Recognizing a charged surface on a tetrahydropterin synthase

A surface crowded with charges poses a chemical problem: water already serves those charges well, so a binder must replace the water it displaces while also fitting the nonpolar patches between them. Such a site occurs on 6-carboxy-5,6,7,8-tetrahydropterin synthase from Taylorella equigenitalis, and the binder here is an antibody Fv. All structures and binding effects described come from computation rather than measurement.

Target sequence: MKVVKTFNFDIAHLLDGHDGKCKNLHGHTYRLEVEVAGPVIEDGPKKGMVIDFADLKSVVDDLIIARMDHAFLYDSTNERETAIAQLLEGWNMKTYPFKHRTTAENISRHIFDLLRERLEGVNRVRLWETPSSYSECTFDDEI

Starting Fv: VH: EVQLQQSGAELVRPGALVKLSCKASGFRFSNFLLHWVKQRPEQGLELIGWIRMNSGKTIYDPKFQDKASITADTSSNTAYLQLSSLTSEDTAVYYCARINPLRFDYWGQGTTLTVSS VL: DIKMTQSPSSMSASLGESVTITCKASRDIDGFLSWYQQKPWKSPKTLIYYADRLDDGVPSRFSGSGSGQDYSLTISSLESDDTATYYCLQDYEYPWTFGSGTKLELK

A model of the two together, with the target as the first chain:
Amino acid sequence: MKVVKTFNFDIAHLLDGHDGKCKNLHGHTYRLEVEVAGPVIEDGPKKGMVIDFADLKSVVDDLIIARMDHAFLYDSTNERETAIAQLLEGWNMKTYPFKHRTTAENISRHIFDLLRERLEGVNRVRLWETPSSYSECTFDDEI
Amino acid sequence: EVQLQQSGAELVRPGALVKLSCKASGFRFSNFLLHWVKQRPEQGLELIGWIRMNSGKTIYDPKFQDKASITADTSSNTAYLQLSSLTSEDTAVYYCARINPLRFDYWGQGTTLTVSS
Amino acid sequence: DIKMTQSPSSMSASLGESVTITCKASRDIDGFLSWYQQKPWKSPKTLIYYADRLDDGVPSRFSGSGSGQDYSLTISSLESDDTATYYCLQDYEYPWTFGSGTKLELK
Repeated sequence: MKVVKTFNFDIAHLLDGHDGKCKNLHGHTYRLEVEVAGPVIEDGPKKGMVIDFADLKSVVDDLIIARMDHAFLYDSTNERETAIAQLLEGWNMKTYPFKHRTTAENISRHIFDLLRERLEGVNRVRLWETPSSYSECTFDDEI
Repeated sequence: EVQLQQSGAELVRPGALVKLSCKASGFRFSNFLLHWVKQRPEQGLELIGWIRMNSGKTIYDPKFQDKASITADTSSNTAYLQLSSLTSEDTAVYYCARINPLRFDYWGQGTTLTVSS
Repeated sequence: DIKMTQSPSSMSASLGESVTITCKASRDIDGFLSWYQQKPWKSPKTLIYYADRLDDGVPSRFSGSGSGQDYSLTISSLESDDTATYYCLQDYEYPWTFGSGTKLELK
């Protein structure tokens, strides 16, 4: 059995060294889909559910939304992106470091890995950059 | 009621292999993650690892990758920790613990392993 | 790996006093820190998670605080039942790592 919950969050970033428009500071409104798969719970107040959507919402809000929404996402291994983050932090603005370039692929993989450490049945994460384009991470991508 | 019941104390010789068990009641491993934790007086608590049920992939702290093997039997709702090539450094209390997304909310009673020559 | 430096390693205090135990992370862990109490011969028990959230059934005299790299557990109005070892745990980045523990004894 599978259940899916959708979330939204806004970010700003740049891809330092990109040969196109993404080298410039810009924003995204991401749509995030989180899919949980597994057998239904057999006993207790959550009986008949794969996961309670309120519990799923709480975890995703704490691990992802609260930390990334309205943040400057940056590659902490990149000197220019880190310098921008330090400036923003000095102004008490919100930042979020990655250990890789902040592409949709890397962001979706990061989100997937964070959720899988906490929730048994996290099956798929899908991150939409536009209404027509997304990056997707599944457990098959964990080789 | 959630409970984690661990197997009894073990006294073993160096070089041996041991398999510790943790039986869950009140929940299924297919719905929740279970971790193994080692405790020694001087070293405190150390996370060993856990298993992802949907992929079968085991995740270990690198310090335990060549020491520990974590498995589960879904039919008996029991998780296992196998420790190989035992030395005196493996003498410890071993716990199983359930993650409730942001914390370990239930712990087994612990299994004492003594490796004695 | 993120190293957790917990201090003090041991302490003695009197009934009714307040004590503070600290954990410093080697990197920013963004509030992903929990505190566990372990009484002699017992398994650990959660006190605080996500830096400052009190777990169910834990007395309000326990409190957590901190951000970034620096975190504290405060126990106000010590009771005899608080004789235990206290551990912090960071769960920001795998492998998740514990502090070395603080043994609290009442005089």

Heavy-chain residues carry the prefix H:, light-chain residues L:, and target residues none. Numbering runs sequentially along each chain.

In the starting model, the heavy chain covers a stretch from Arg116 to Glu120, where a helix gives way to a loop, and reaches Pro39. The light chain faces the helical residues Asp62, Leu63 and Arg67, and both chains meet at Arg118. Each mutant is made from, and compared with, the running best, initially the starting Fv.

With H:Arg52→Leu in CDR-H2, the binder is predicted to underperform the running best by a wide margin. The arginine lies against Arg116, a pairing of like charges that leucine would remove, yet the mutant finds no reliable binding position. Guanidinium groups can stack despite their charge, and Glu120 and Glu142 are nearby, so the long, polar side chain may suit this spot better than a short hydrocarbon. The arginine stays.

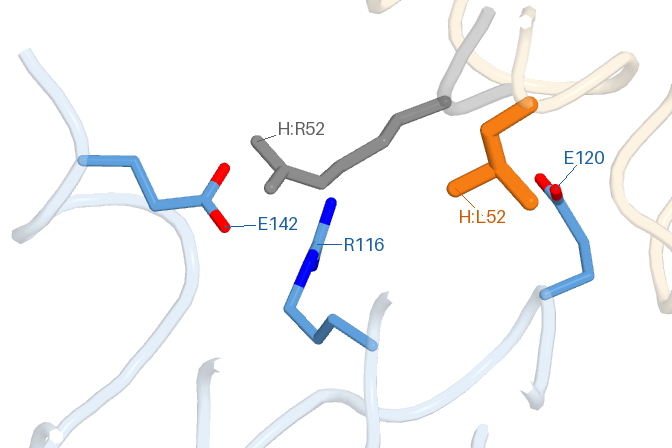
H:Arg52→Leu overlaid on the earlier design's pose near Arg116, Glu120 and Glu142, with the old side chain gray, the new one orange and target residues blue. Dashes in these pictures mark polar contacts in a single prediction; the description keeps to bonds found in a majority of the models.

For H:Phe32→His in CDR-H1, predicted affinity is diminished. The phenylalanine only grazes Glu120, and the histidine mutant cannot be placed on the target with confidence. So marginal a contact does not explain the loss, which may instead involve the shape of the loop. The substitution is dropped.

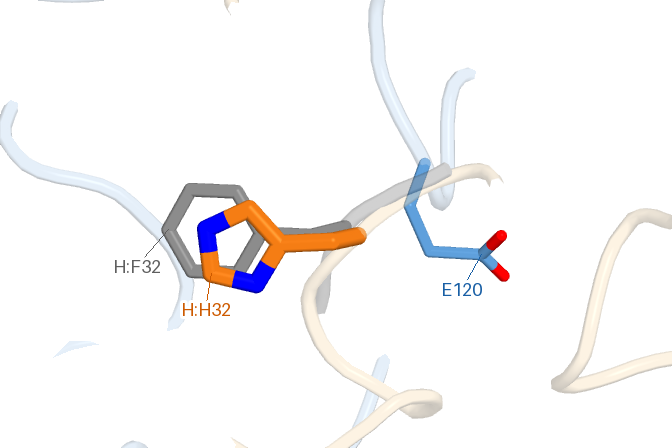
H:Phe32→His beside Glu120.

For L:Phe32→Gln in CDR-L1, modelled binding to the target is higher. The phenylalanine rests on Leu63 and Arg67; glutamine keeps that packing and adds a hydrogen bond to Arg67. An amide on a short hydrocarbon stem plausibly suits a place where a leucine adjoins a guanidinium group. Hydrogen bonds also appear farther away, from H:Arg52 to the backbone of Glu120 and Val122 and from H:Ser55 to Glu142, so the benefit may not be wholly local. This mutant becomes the running best.

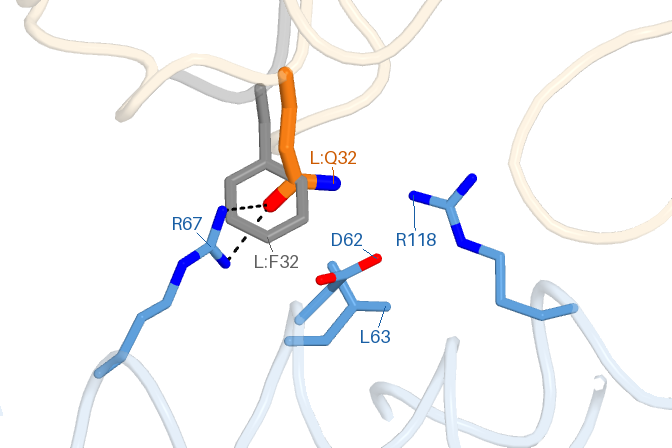
L:Phe32→Gln with Asp62, Leu63, Arg67 and Arg118.

The mutant combining H:Leu33→Ala and L:Asp91→Glu is predicted to be a far worse binder than the running best. H:Leu33, in CDR-H1, lies along the stretch from Glu117 to Glu120, while L:Asp91, in CDR-L3, holds Arg118 by a salt bridge and a backbone hydrogen bond. No dependable complex emerges for the mutant. Alanine removes packing surface, and glutamate may carry its charge too far, but their effects cannot be separated. Neither is kept.

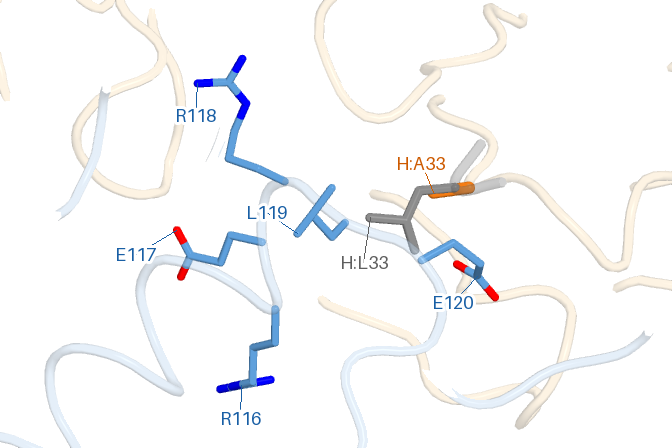
H:Leu33→Ala against the stretch from Arg116 to Glu120.

When H:Pro101→His is paired with L:Asp30→Glu, predicted binding improves. In CDR-H3, the proline packs against Val59 and Arg118, whereas histidine meets Ile51 and Leu119 and shares a main-chain hydrogen bond with Arg118. In CDR-L1, glutamate preserves the aspartate's packing, backbone hydrogen bond and salt bridge with Arg67. The Fv also shifts: H:Ser30 and H:Asn31 give up their contacts around Pro39 and Ile41, and H:Arg28 takes over, lying on Ile41 and hydrogen bonding to the backbone of Pro39 and Val50. The contacts change more at the histidine, but neither substitution is tested alone. Both enter the running best.

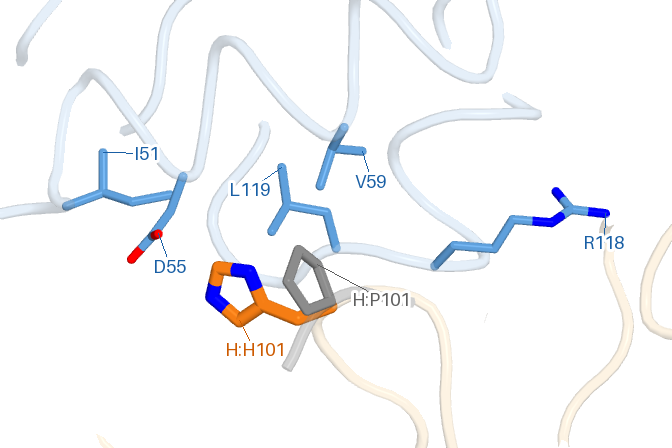
H:Pro101→His among Ile51, Asp55, Val59, Arg118 and Leu119.

With L:Tyr50→Arg in CDR-L2, the binder is expected to fall short of the running best. Tyrosine lies on Asp62 and hydrogen bonds to its backbone; arginine trades that bond for a salt bridge. Meanwhile L:Glu30 loses its packing and backbone hydrogen bond with Arg67, and L:Gln32 leaves Leu63, although L:Tyr92 gains contact with Arg67. The new ion pair apparently fails to repay the disturbance along this helix, perhaps because L:Arg53 already pairs with Asp62. Tyrosine is retained.

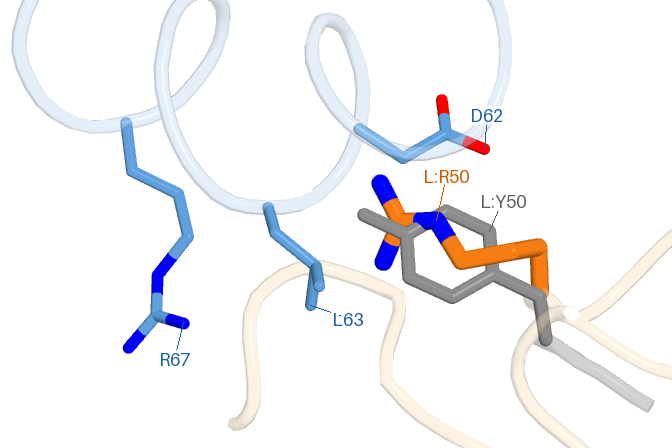
L:Tyr50→Arg near Asp62, Leu63 and Arg67.

For L:Gln32→Glu, computed affinity is greatly diminished. The glutamine packs on Leu63 and Arg67 and hydrogen bonds to the latter. Glutamate has nearly the same shape and might seem a natural partner for arginine, yet the model no longer settles on a binding arrangement. A likely reason is the cost of burying a charge against Leu63, with the acidic L:Glu30 already serving Arg67. Both uncharged residues tried here fare better, and glutamine stays.

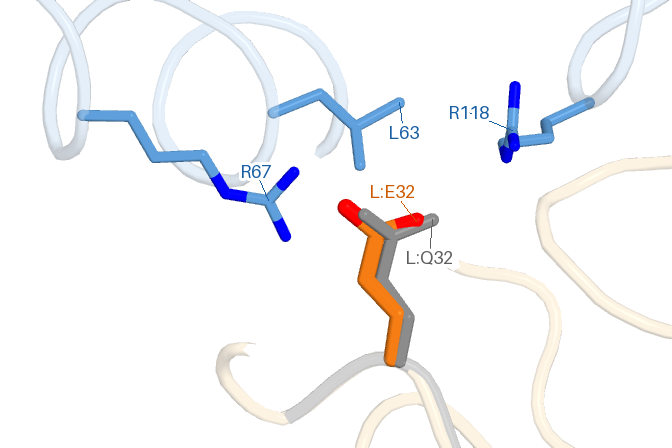
L:Gln32→Glu overlaid on the earlier design's pose, with Leu63, Arg67 and Arg118.

For H:Phe29→Gly together with L:Asp91→Ala, predicted binding is lower. In the running best, the CDR-H1 phenylalanine lies between the strand from Val36 to Gly38 and the loop residues Glu120 and Gly121, and the aspartate pairs with Arg118. Neither replacement keeps a persistent contact, and the Fv sits differently on the target. Losing the aromatic surface, the ion pair or both could be responsible. The pair is discarded.

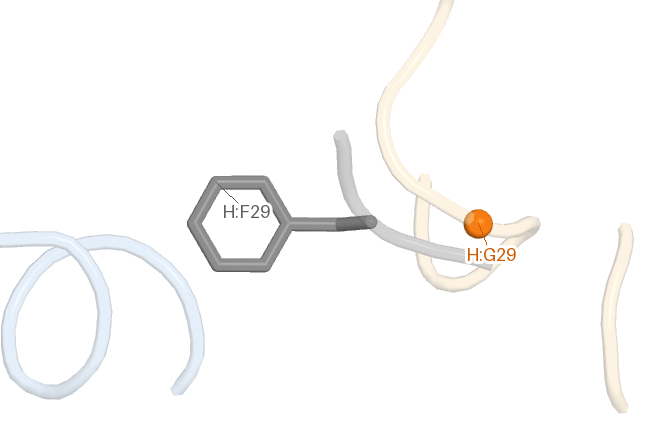
H:Phe29→Gly, with the old binder overlaid on the new pose and no target residue near enough to draw.

The mutant carrying H:Phe32→Glu and L:Trp96→Glu is modelled as a much poorer binder than the running best. H:Phe32 by now packs against Glu120, and the CDR-L3 tryptophan against Arg118; with both replaced, the placement of the Fv becomes uncertain. One new carboxylate would approach an acidic residue, and the other would replace a broad ring well suited to lying against arginine. Either could be costly, and neither is adopted.

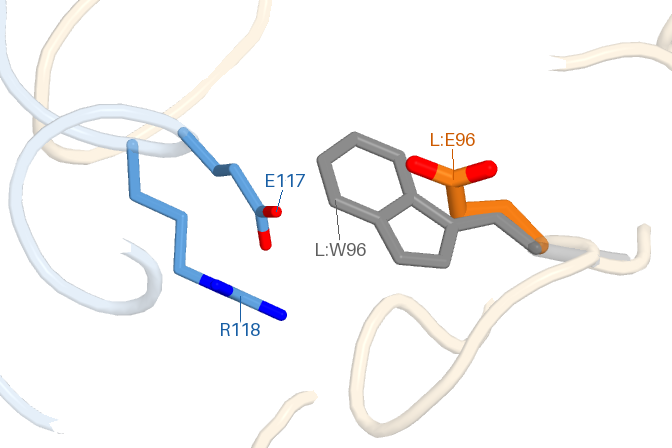
L:Trp96→Glu overlaid on the earlier design's pose, beside Glu117 and Arg118.

When H:Leu102→Tyr is combined with L:Tyr50→Val, predicted binding deteriorates sharply. The CDR-H3 leucine fits among Val59, Leu63 and Arg118, sharing a main-chain hydrogen bond with the arginine, while L:Tyr50 covers Asp62. The mutant yields no trustworthy complex. Tyrosine may be too bulky for the leucine's niche, and valine lacks the reach and hydroxyl needed to bond to the Asp62 backbone as before, though the blame cannot be divided. The running best is unchanged.

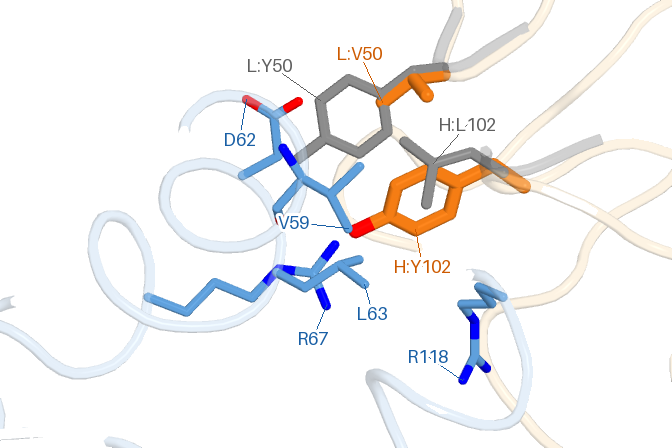
H:Leu102→Tyr and L:Tyr50→Val overlaid on the earlier design's pose, with Val59, Asp62, Leu63, Arg67 and Arg118.

With H:Ser55→Lys in CDR-H2, the binder is predicted to track the running best closely. Serine just brushes Glu142, and lysine, despite its complementary charge, forms no lasting contact. Elsewhere, packing gained by H:Arg28 on Pro39 and H:His101 on Val59 accompanies the loss of hydrogen bonds from H:Arg52 and L:Tyr50 to the target backbone. The position seems peripheral, and serine remains.

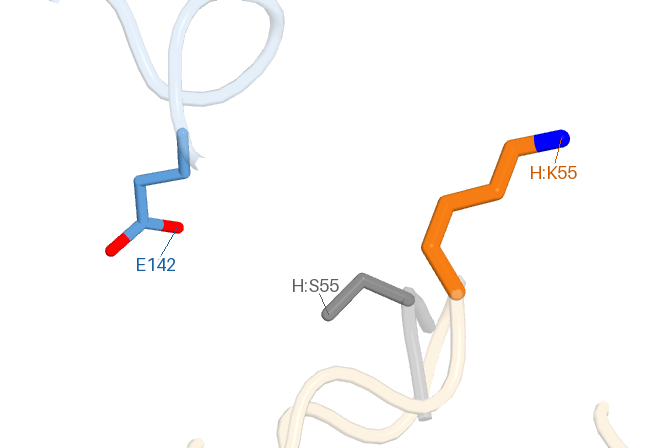
H:Ser55→Lys near Glu142.

For H:Phe32→Pro, predicted affinity is improved over the running best. Phenylalanine packs on Glu120, whereas proline hardly reaches it, so direct contacts do not account for the gain. Proline restricts the backbone and may steady CDR-H1 in a useful shape, something neither histidine nor glutamate would do, but this is conjecture. The mutant becomes the running best.

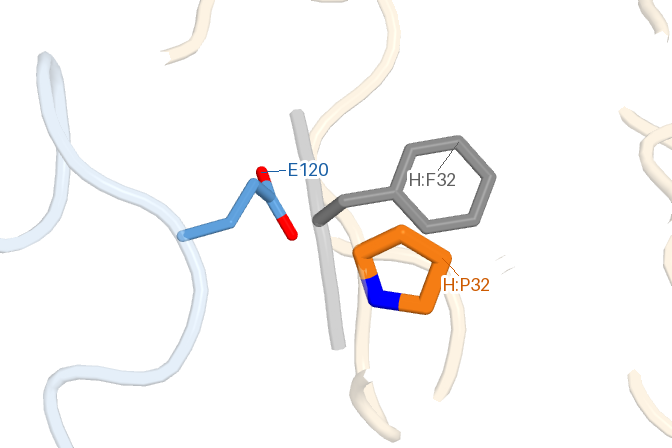
H:Phe32→Pro beside Glu120.

For L:Arg53→Lys in CDR-L2, modelled binding is steady. Lysine reproduces both the hydrogen bond to Ser58 and the salt bridge to Asp62, which suggests that a flexible cation suffices here. With no clear gain, arginine is kept.

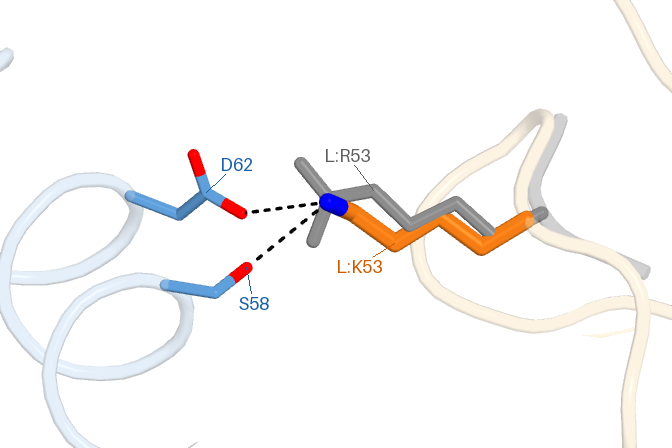
L:Arg53→Lys with Ser58 and Asp62.

The mutant bearing H:Leu33→Arg and H:His101→Gly is predicted to bind far less well than the running best. The new arginine keeps the leucine's contact with Glu117 and backbone hydrogen bond to Glu120. It also bonds to the backbone of Arg116, as H:Arg52 ceases to do, and brings another positive charge close to that residue. Glycine retains main-chain bonding to Arg118 but gives up the histidine's packing on Asp55 and Leu119. H:Phe29 moves from Val36 and Ala37 toward Pro39, while H:Trp50 and H:Leu102 pick up contacts with Glu117 and Asp62, respectively. Crowded charge and lost packing are both plausible causes, and neither substitution is kept.

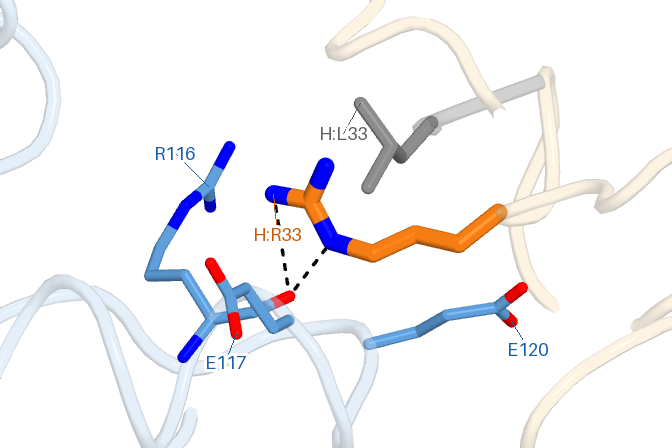
H:Leu33→Arg near Arg116, Glu117 and Glu120.

The best design overall therefore carries H:Phe32→Pro, H:Pro101→His, L:Asp30→Glu and L:Phe32→Gln. It is predicted to bind far better than the starting Fv, and its interface is modelled with confidence.

Final Fv: VH: EVQLQQSGAELVRPGALVKLSCKASGFRFSNPLLHWVKQRPEQGLELIGWIRMNSGKTIYDPKFQDKASITADTSSNTAYLQLSSLTSEDTAVYYCARINHLRFDYWGQGTTLTVSS VL: DIKMTQSPSSMSASLGESVTITCKASRDIEGQLSWYQQKPWKSPKTLIYYADRLDDGVPSRFSGSGSGQDYSLTISSLESDDTATYYCLQDYEYPWTFGSGTKLELK

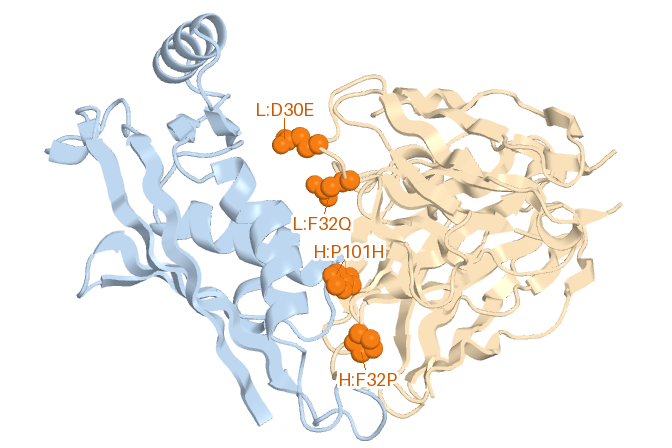
The whole final complex, with the target pale blue, the binder pale orange and side chains that differ from the start as orange spheres.

The predictions favor a binder that surrounds Arg118, with an aspartate at L:91, an aromatic ring at L:96, and main-chain hydrogen bonds from H:His101 and H:Leu102. Nonpolar packing comes from leucine at H:102 against Val59 and Leu63, leucine at H:33 against Glu117, and phenylalanine at H:29 near Val36 to Gly38, with H:Arg28 securing the Pro39 loop. The side-chain preferences among these are tentative, since they rest on paired substitutions or on contacts alone.

Single substitutions give firmer guidance. Arg67, already paired with an acid at L:30, is best met by a neutral amide at L:32. Asp62 is served by tyrosine at L:50 and either arginine or lysine at L:53. Arginine is preferred to leucine at H:52, where it bonds to the Arg116 backbone and pairs with Glu142 in the final model, and proline is favored at H:32. The predictions argue against shrinking the packing residues, placing a carboxylate at L:32 or an arginine at L:50, and judging any position by its nearest charge alone.